The target is a putative thioesterase from Arcobacter.

Target sequence: MVIEEIQNKIHTQIPMTKLMKLELKDLNETQLITTAPLDINVNDKGTAFGGSLNSITIISSWCMAYYLSKKFNLENPSIVIFKNETKFIRPVTKDIICHTLIPNEEEQNTLLSKINTKNSASIKIHSQIIENDKVCVDFYGVYVIKT

Starting binder sequence: SIFESARTSEELIRALRRANDLVENEEADAVADGASLSEIVRRFDAALSEYGRIRADLIRRLRRLDDADRDAVAEIEARRARLEEELRELKRRQ

Here is the predicted structure of the unmutated complex.
Amino acid sequence: MVIEEIQNKIHTQIPMTKLMKLELKDLNETQLITTAPLDINVNDKGTAFGGSLNSITIISSWCMAYYLSKKFNLENPSIVIFKNETKFIRPVTKDIICHTLIPNEEEQNTLLSKINTKNSASIKIHSQIIENDKVCVDFYGVYVIKT
Amino acid sequence: SIFESARTSEELIRALRRANDLVENEEADAVADGASLSEIVRRFDAALSEYGRIRADLIRRLRRLDDADRDAVAEIEARRARLEEELRELKRRQ
Repeated sequence: MVIEEIQNKIHTQIPMTKLMKLELKDLNETQLITTAPLDINVNDKGTAFGGSLNSITIISSWCMAYYLSKKFNLENPSIVIFKNETKFIRPVTKDIICHTLIPNEEEQNTLLSKINTKNSASIKIHSQIIENDKVCVDFYGVYVIKT
Repeated sequence: SIFESARTSEELIRALRRANDLVENEEADAVADGASLSEIVRRFDAALSEYGRIRADLIRRLRRLDDADRDAVAEIEARRARLEEELRELKRRQ
């Protein structure tokens, strides 16, 4: 399963993800779902620690960029975040569930076209942490993929 | 092109957001290419100008705005303003 491969990669190459117990739960036609338990990621108020929330959104979006690189059969992709914006809108009071949108077809085609032309391209990836159908953390990152 | 084919409010707003994304991507691409500061400024400025014209056309085609659409457009405008400020900041370093 591709999500098992990606999870093993991040647990090995980004050891803090293992300590945070970050897991890839599902990848469907529209999104990647990742989770982490509240208890290891708690702040002094008993809600989710903002540093963990930000790390989870950054890493989940990185996982999406990596998934696209595998989908396109890119060789030895280098994936680095260029910039991000994060809004902490509501506290997270239960286990953390992050939803990362799969870029649409036009965005994917643009990415692949640029990589085929110059071995490098950037893409914006959007992640949200949602609890009780309300957005708690709203994130986007611009990721650069080089081959 | 999604800019040419957009018809509904939803499609036009998505195209407006995409225009901002492409400007931001051009800055990221220039940095990733190892471009000099003045080349980054030139490419970012050119992208803002090009997609500024596209955005103006999309806004003209956007007819009815409910409250959600107004909020979306406001967010898009705020993002463009931040991109323009980023360019001004880069120009000051030049």

All structures and effects on binding described here are computational predictions, not measurements.

## Trial 1

The starting minibinder, serving as the template, received D29K and D33N in helix 1. Asp29 had formed a salt bridge with target Lys114 and hydrogen bonds with Ser122, including its backbone; Asp33 had paired with target Lys118. Predicted binding was much weaker, and the variant could not be placed reliably. Removing both acids and adding a positive charge probably suited these lysines poorly.

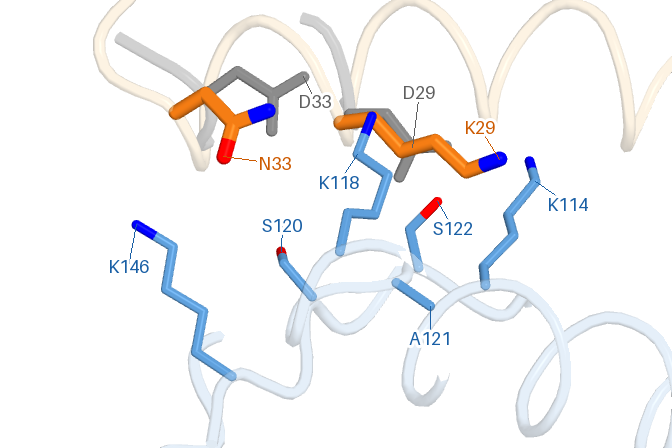
D29K and D33N overlaid on the template's pose near target Lys114, Lys118 and Ser122, with old side chains gray, new ones orange and target residues blue. In every panel, a dashed line is a polar contact in that particular model; some don't hold up in repeat predictions, and the text doesn't count them.

## Trial 2

D21W and D29L replaced Asp21, which paired with target Lys124 in helix 1 while lying near the like-charged Glu107, and Asp29, the partner of Lys114 and Ser122. The pair was predicted to be highly damaging. No dependable binding geometry emerged, plausibly because neither hydrophobic side chain could form a salt bridge.

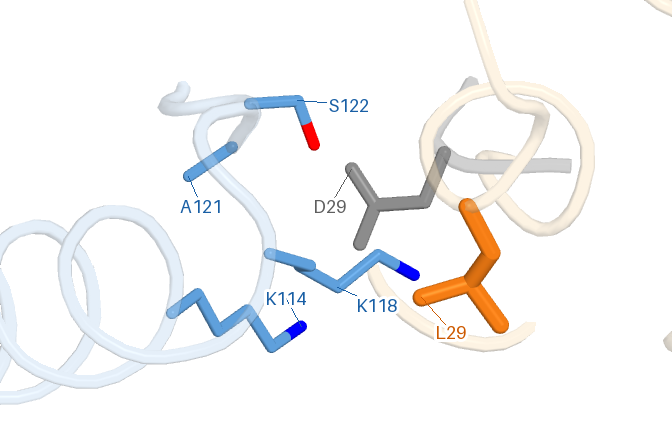
D29L overlaid on the template's pose near target Lys114 and Ser122.

## Trial 3

D21Q neutralized the partner of target Lys124, while L83I altered a helix 3 leucine that only grazed target Lys83. The calculation strongly disfavored the variant and left its position uncertain. The attraction to Lys124 may have mattered more than relief from Glu107, although isoleucine could also have disturbed helix 3.

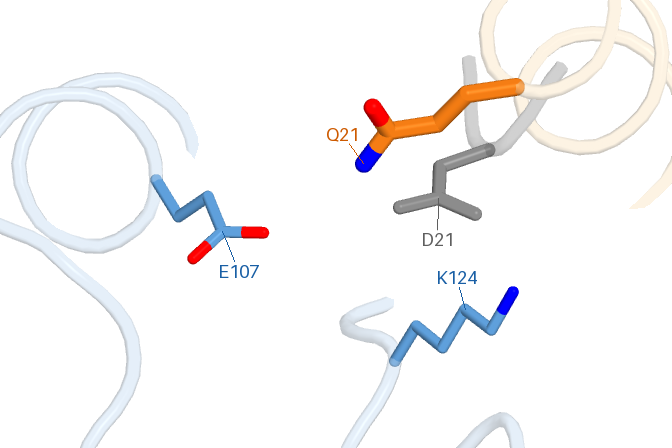
D21Q with target Glu107 and Lys124.

## Trial 4

D33Y removed the acid facing target Lys118, and R79G removed a helix 3 arginine hydrogen-bonded to target Tyr140. This variant came out far behind in the prediction, with no settled placement. Neither interaction could be retained as before, and glycine may have destabilized the helix.

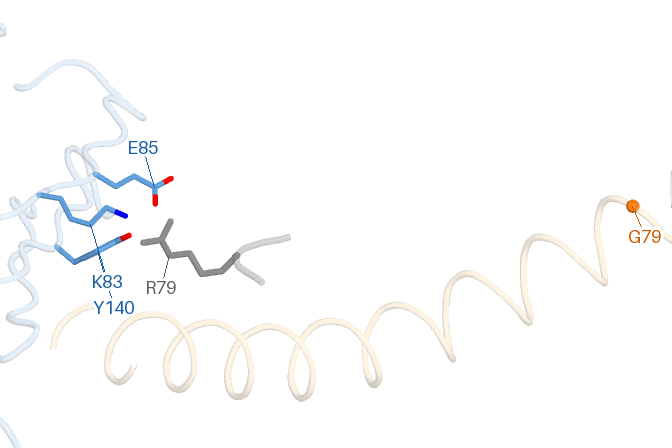
R79G overlaid on the template's pose near target Lys83, Glu85 and Tyr140.

## Trial 5

D21E lengthened the acid paired with target Lys124, and N25D charged a helix 1 residue that lay against target Ser122 and made a backbone hydrogen bond with it. Predicted binding was much weaker. Neither new residue kept a steady contact. Binder Glu24 switched from Lys83 to Lys124, and Arg79 gained a salt bridge with Glu85 while Arg18 lost its own with Glu106. Acidic character alone was apparently insufficient to hold the original arrangement.

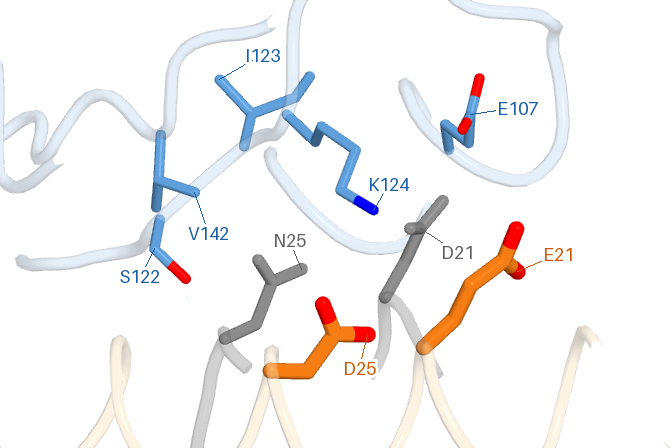
N25D and D21E with target Glu107, Ser122 and Lys124.

## Trial 6

A28I enlarged a helix 1 alanine resting against target Phe82, and R79N shortened the residue bonded to Tyr140. The combination was predicted to be severely damaging, and its docking was unreliable. Isoleucine may have crowded Phe82, but its effect could not be separated from that of losing the arginine.

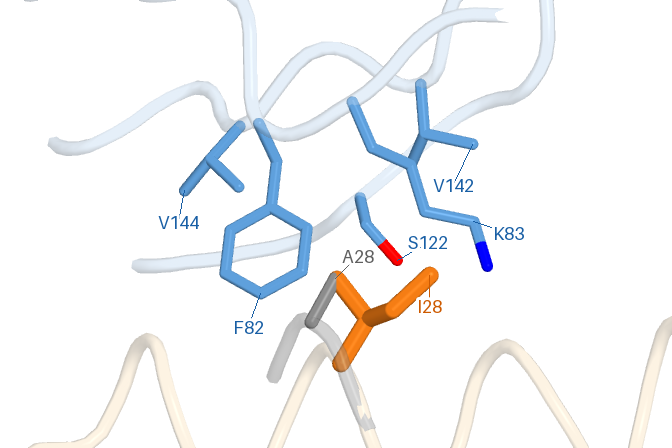
A28I with target Phe82, Val142 and Val144.

## Trial 7

N25H and R79W placed aromatic rings where Asn25 had met target Ser122 and Arg79 had bonded to Tyr140. The variant came out behind in the prediction. His25 hydrogen-bonded to Ser122 and extended over Ile123 and Lys124, whereas Trp79 only brushed Lys124. Binder Glu24 gained a salt bridge with Lys124 but left Tyr140, and Asp21 no longer lay snugly against Lys124. These losses may have outweighed the broader contact at position 25.

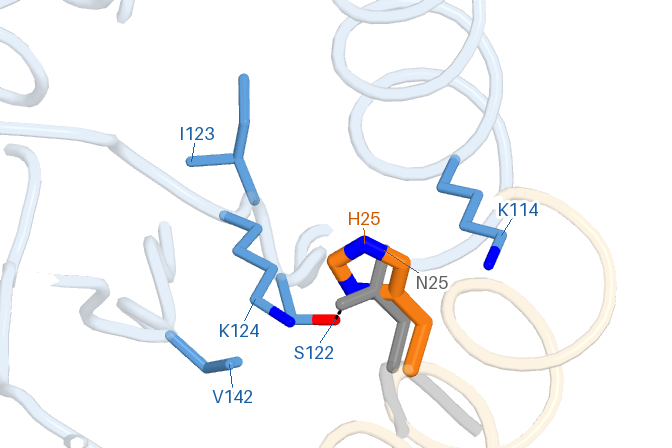
N25H with target Ser122, Ile123 and Lys124.

## Trial 8

I2D changed a loop residue that leaned on target Glu106, and D33K reversed the charge paired with Lys118. The calculation strongly disfavored the pair and gave no trustworthy complex. Each mutation put a like charge beside the former partner, making repulsion a likely cause.

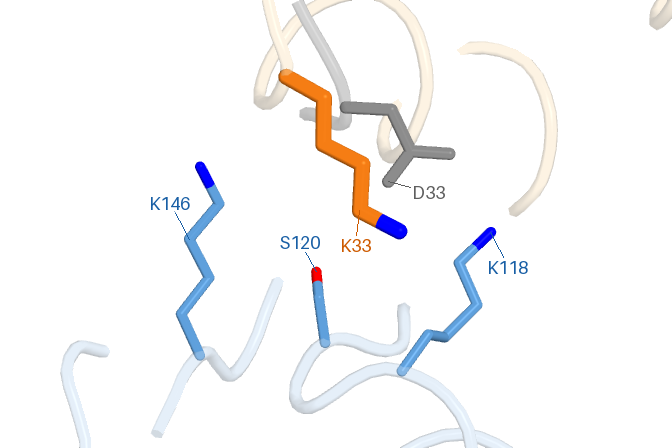
D33K overlaid on the template's pose near target Lys118 and Lys146.

## Trial 9

E27Y and A28G altered neighboring helix 1 residues that both touched target Phe82. Predicted binding was far weaker, with the binder's location unresolved. Glycine removed the methyl group against the ring and may have loosened the helix, obscuring any effect of the tyrosine.

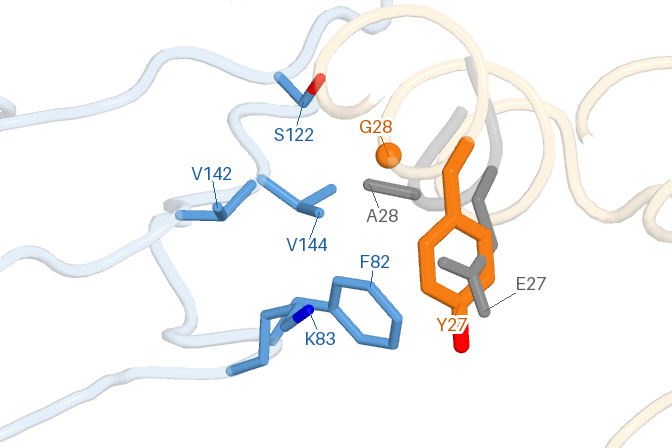
A28G and E27Y with target Phe82, Val142 and Val144.

## Trial 10

E24R was combined with E27I. In helix 1, Glu24 had formed a salt bridge with target Lys83, hydrogen-bonded to Tyr140 and touched Val142; Glu27 had contacted Phe82. The variant fell far behind in the prediction and lacked a credible placement. Arginine facing Lys83 was a plausible liability, though the isoleucine was not tested separately.

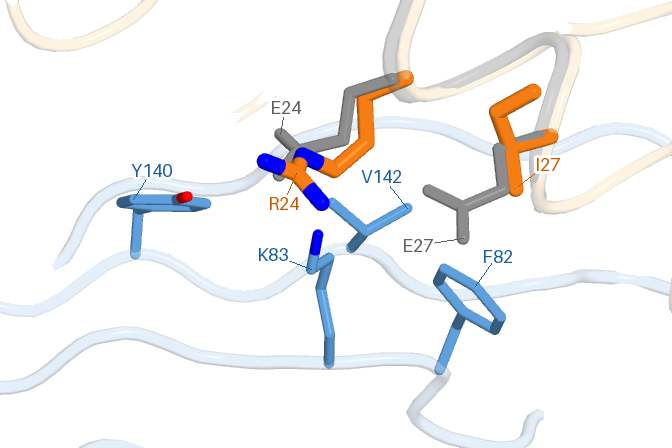
E24R and E27I overlaid on the template's pose near target Phe82, Lys83 and Tyr140.

## Trial 11

L83W and E86D modified helix 3, where binder Leu83 skimmed target Lys83 and Glu86 formed a salt bridge with it. They were predicted to be very damaging, and no reliable arrangement was found. The shorter acid may have fallen short of the lysine, or the bulky tryptophan may have obstructed the approach.

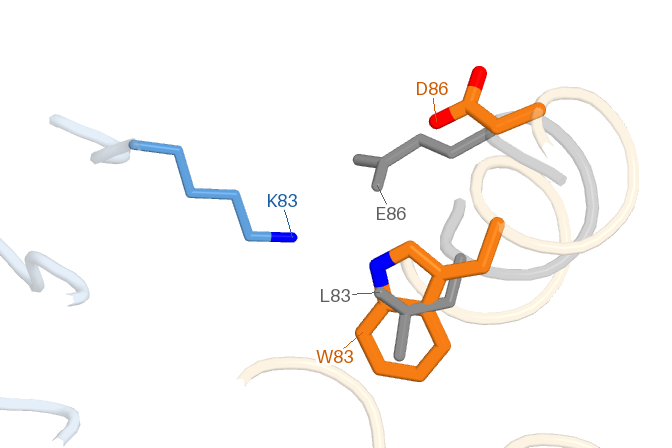
E86D and L83W with target Lys83.

## Trial 12

E24M replaced the acid contacting target Lys83, Tyr140 and Val142, and A28V enlarged the alanine against Phe82. Predicted binding was much weaker, and the orientation was uncertain. Methionine could not pair with the lysine, while the branched valine probably suited this helical position less well than alanine.

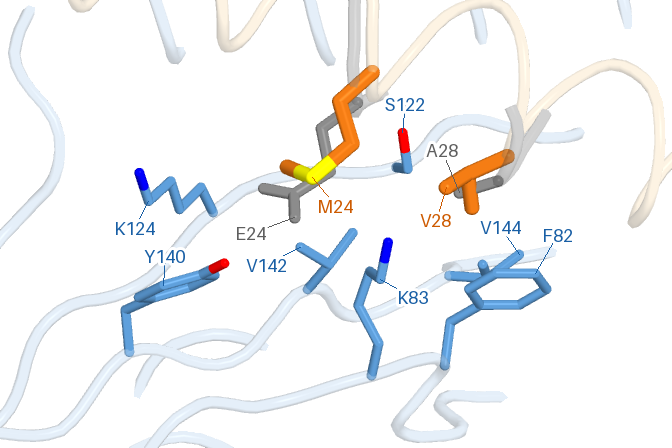
E24M and A28V with target Phe82, Lys83, Tyr140 and Val142.

## Trial 13

D21N and N25S changed the residues facing target Lys124 and Ser122, respectively. The calculation strongly disfavored the result. Asn21 still touched Lys124, through a hydrogen bond instead of a salt bridge, and Ser25 hydrogen-bonded to Ser122 but no longer nestled against it. The lost charge and smaller contact surface may both have contributed.

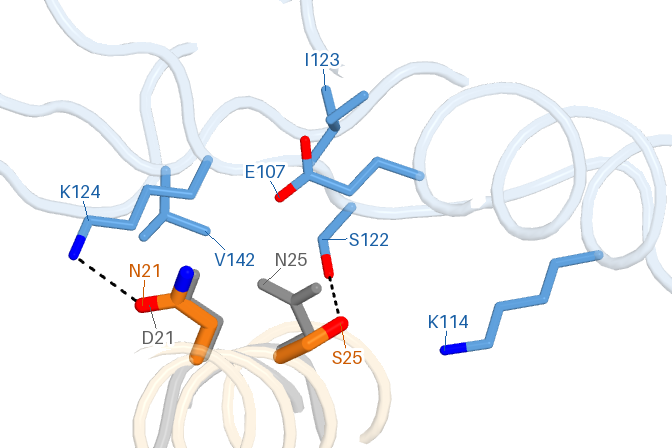
N25S and D21N with target Ser122 and Lys124.

## Trial 14

N25F replaced the asparagine against target Ser122, and D66E lengthened a loop residue with no persistent target contact. The variant came out far behind in the prediction and could not be docked with confidence. The contacts did not reveal which mutation was responsible.

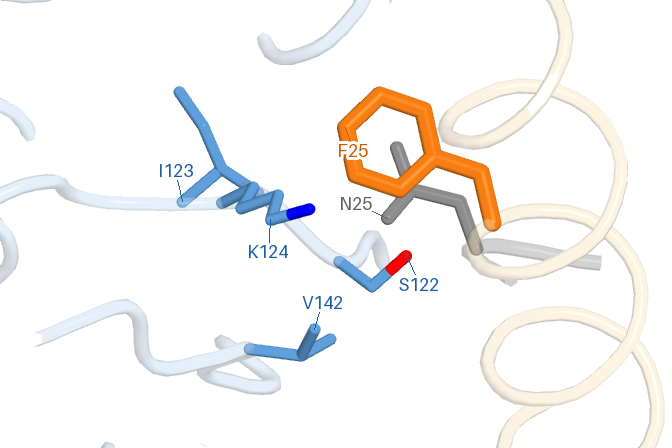
N25F with target Ser122, Ile123, Lys124 and Val142.

## Trial 15

E24G removed the side chain meeting target Lys83, Tyr140 and Val142, while R82Y replaced a helix 3 arginine paired with target Glu85. Predicted binding was weaker. Gly24 made no lasting contact, and Tyr82 only grazed Lys83. Binder Arg79 took over the pairing with Glu85, perhaps compensating in part for the lost salt bridges.

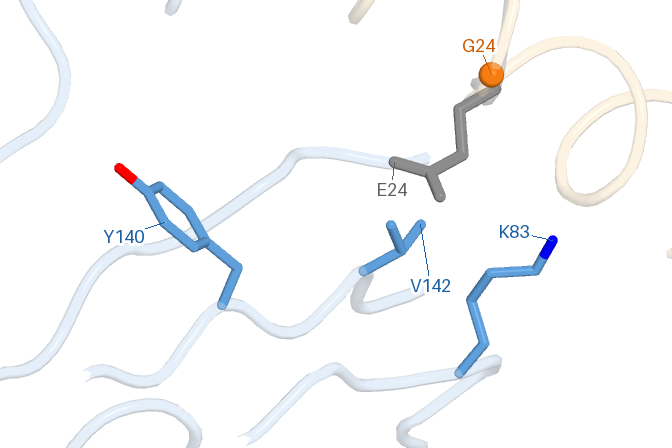
E24G with target Lys83, Tyr140 and Val142.

## Trial 16

E27Y changed the glutamate against target Phe82, and D29E lengthened the acid bound to Lys114 and Ser122. The pair was predicted to be advantageous and became the new template. Tyr27 rested on Phe82. Glu29 kept the earlier salt bridge and hydrogen bonds, added a salt bridge with Lys118, and lay along Lys114, Ala121 and Ser122. Binder Asn25 gained a hydrogen bond to Ser122, while Glu24 lost Tyr140.

The longer acid probably reached this site better, and tyrosine offered an aromatic partner for Phe82, but neither was tested alone. The contrast with trial 9 suggested that the tyrosine's value depended on its neighbors.

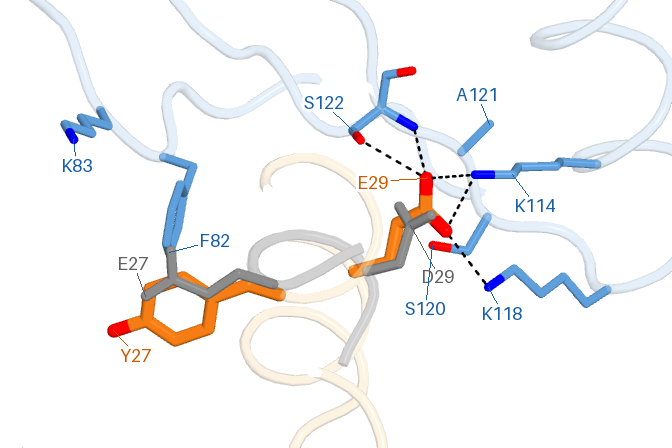
D29E and E27Y with target Phe82, Lys114, Lys118 and Ser122.

## Trial 17

S9Q and N25F were made on the template carrying Tyr27 and Glu29. Ser9, in helix 1, had no regular target contact, whereas Asn25 touched and hydrogen-bonded to target Ser122. Predicted binding was stronger, and both mutations were carried forward. Gln9 remained clear of the target. Phe25 gave up the hydrogen bonds but spread across Ser122, Ile123, Lys124 and Val142. Binder Asp33 gained a salt bridge with Lys146; Arg18 lost a hydrogen bond to Thr110, Glu24 left Val142, and Asp21 was no longer close to Glu107.

The ring plausibly buried more of the target's strand surface. Because N25F also appeared in trial 14, any benefit probably depended on the accompanying residues, such as Tyr27 and Glu29.

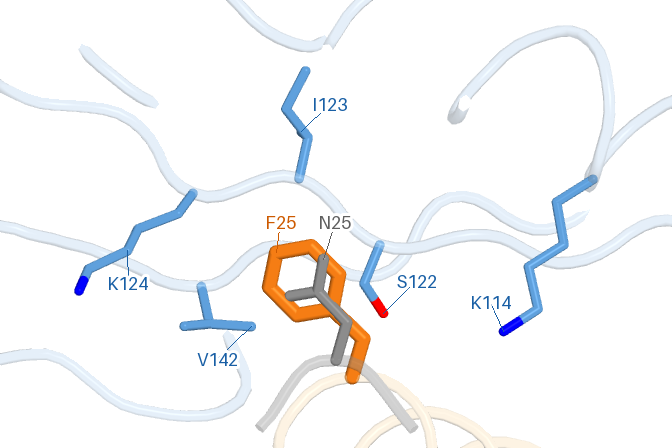
N25F with target Ser122, Ile123, Lys124 and Val142.

## Trial 18

E26F and E29N replaced helix 1 acids that both paired with target Lys114 in the updated template; Glu29 also contacted Ala121 and hydrogen-bonded to Ser122. The calculation strongly disfavored the variant, which had no well-defined placement. Depriving Lys114 of both partners was the likely cause.

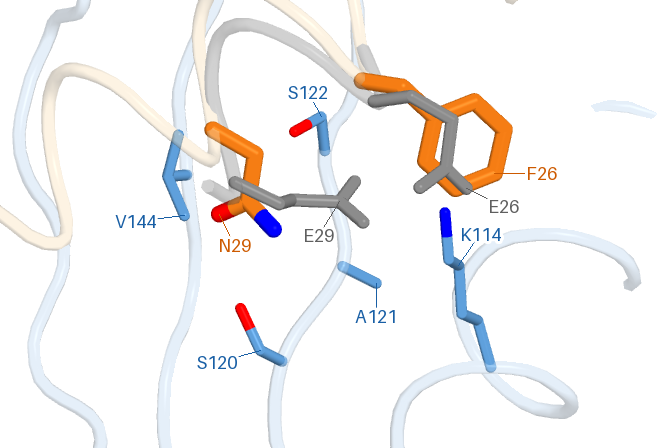
E29N and E26F overlaid on the template's pose near target Lys114, Ala121 and Ser122.

## Preferences of the target

The best design was that of trial 17, carrying S9Q, N25F, E27Y and D29E. It came out far ahead of the starting binder in the prediction, with a confidently modelled interface.

Final binder sequence: SIFESARTQEELIRALRRANDLVEFEYAEAVADGASLSEIVRRFDAALSEYGRIRADLIRRLRRLDDADRDAVAEIEARRARLEEELRELKRRQ

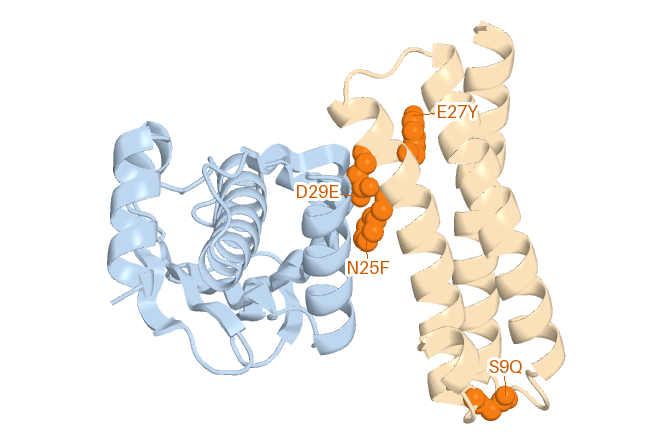
The final complex, with the target pale blue, the binder pale orange and side chains differing from the start shown as orange spheres.

The predictions favored an interface carried mainly by helix 1, with acids facing the target's lysines: Asp21 with Lys124, Glu24 with Lys83, Glu26 and Glu29 with Lys114, and Asp33 with Lys146. Glu29 also hydrogen-bonded to Ser122. At the acidic Glu106, the binder supplied a salt bridge from Arg18 and a nonpolar contact from Ile2.

Among these charges, the favored design placed Tyr27, Ala28 and Val31 against target Phe82, and Ala32 against Val144. Phe25 covered the surface from Ser122 to Lys124 and Val142, though it was favored only in a design that also held Gln9, Tyr27 and Glu29.

Since every trial combined mutations, individual preferences remained inferences. The predictions argued against neutralizing or reversing the lysine-facing acids, and against glycine or branched residues at position 28. Length also appeared to matter: glutamate was favored at position 29, whereas variants with glutamate at 21 or aspartate at 86 were disfavored.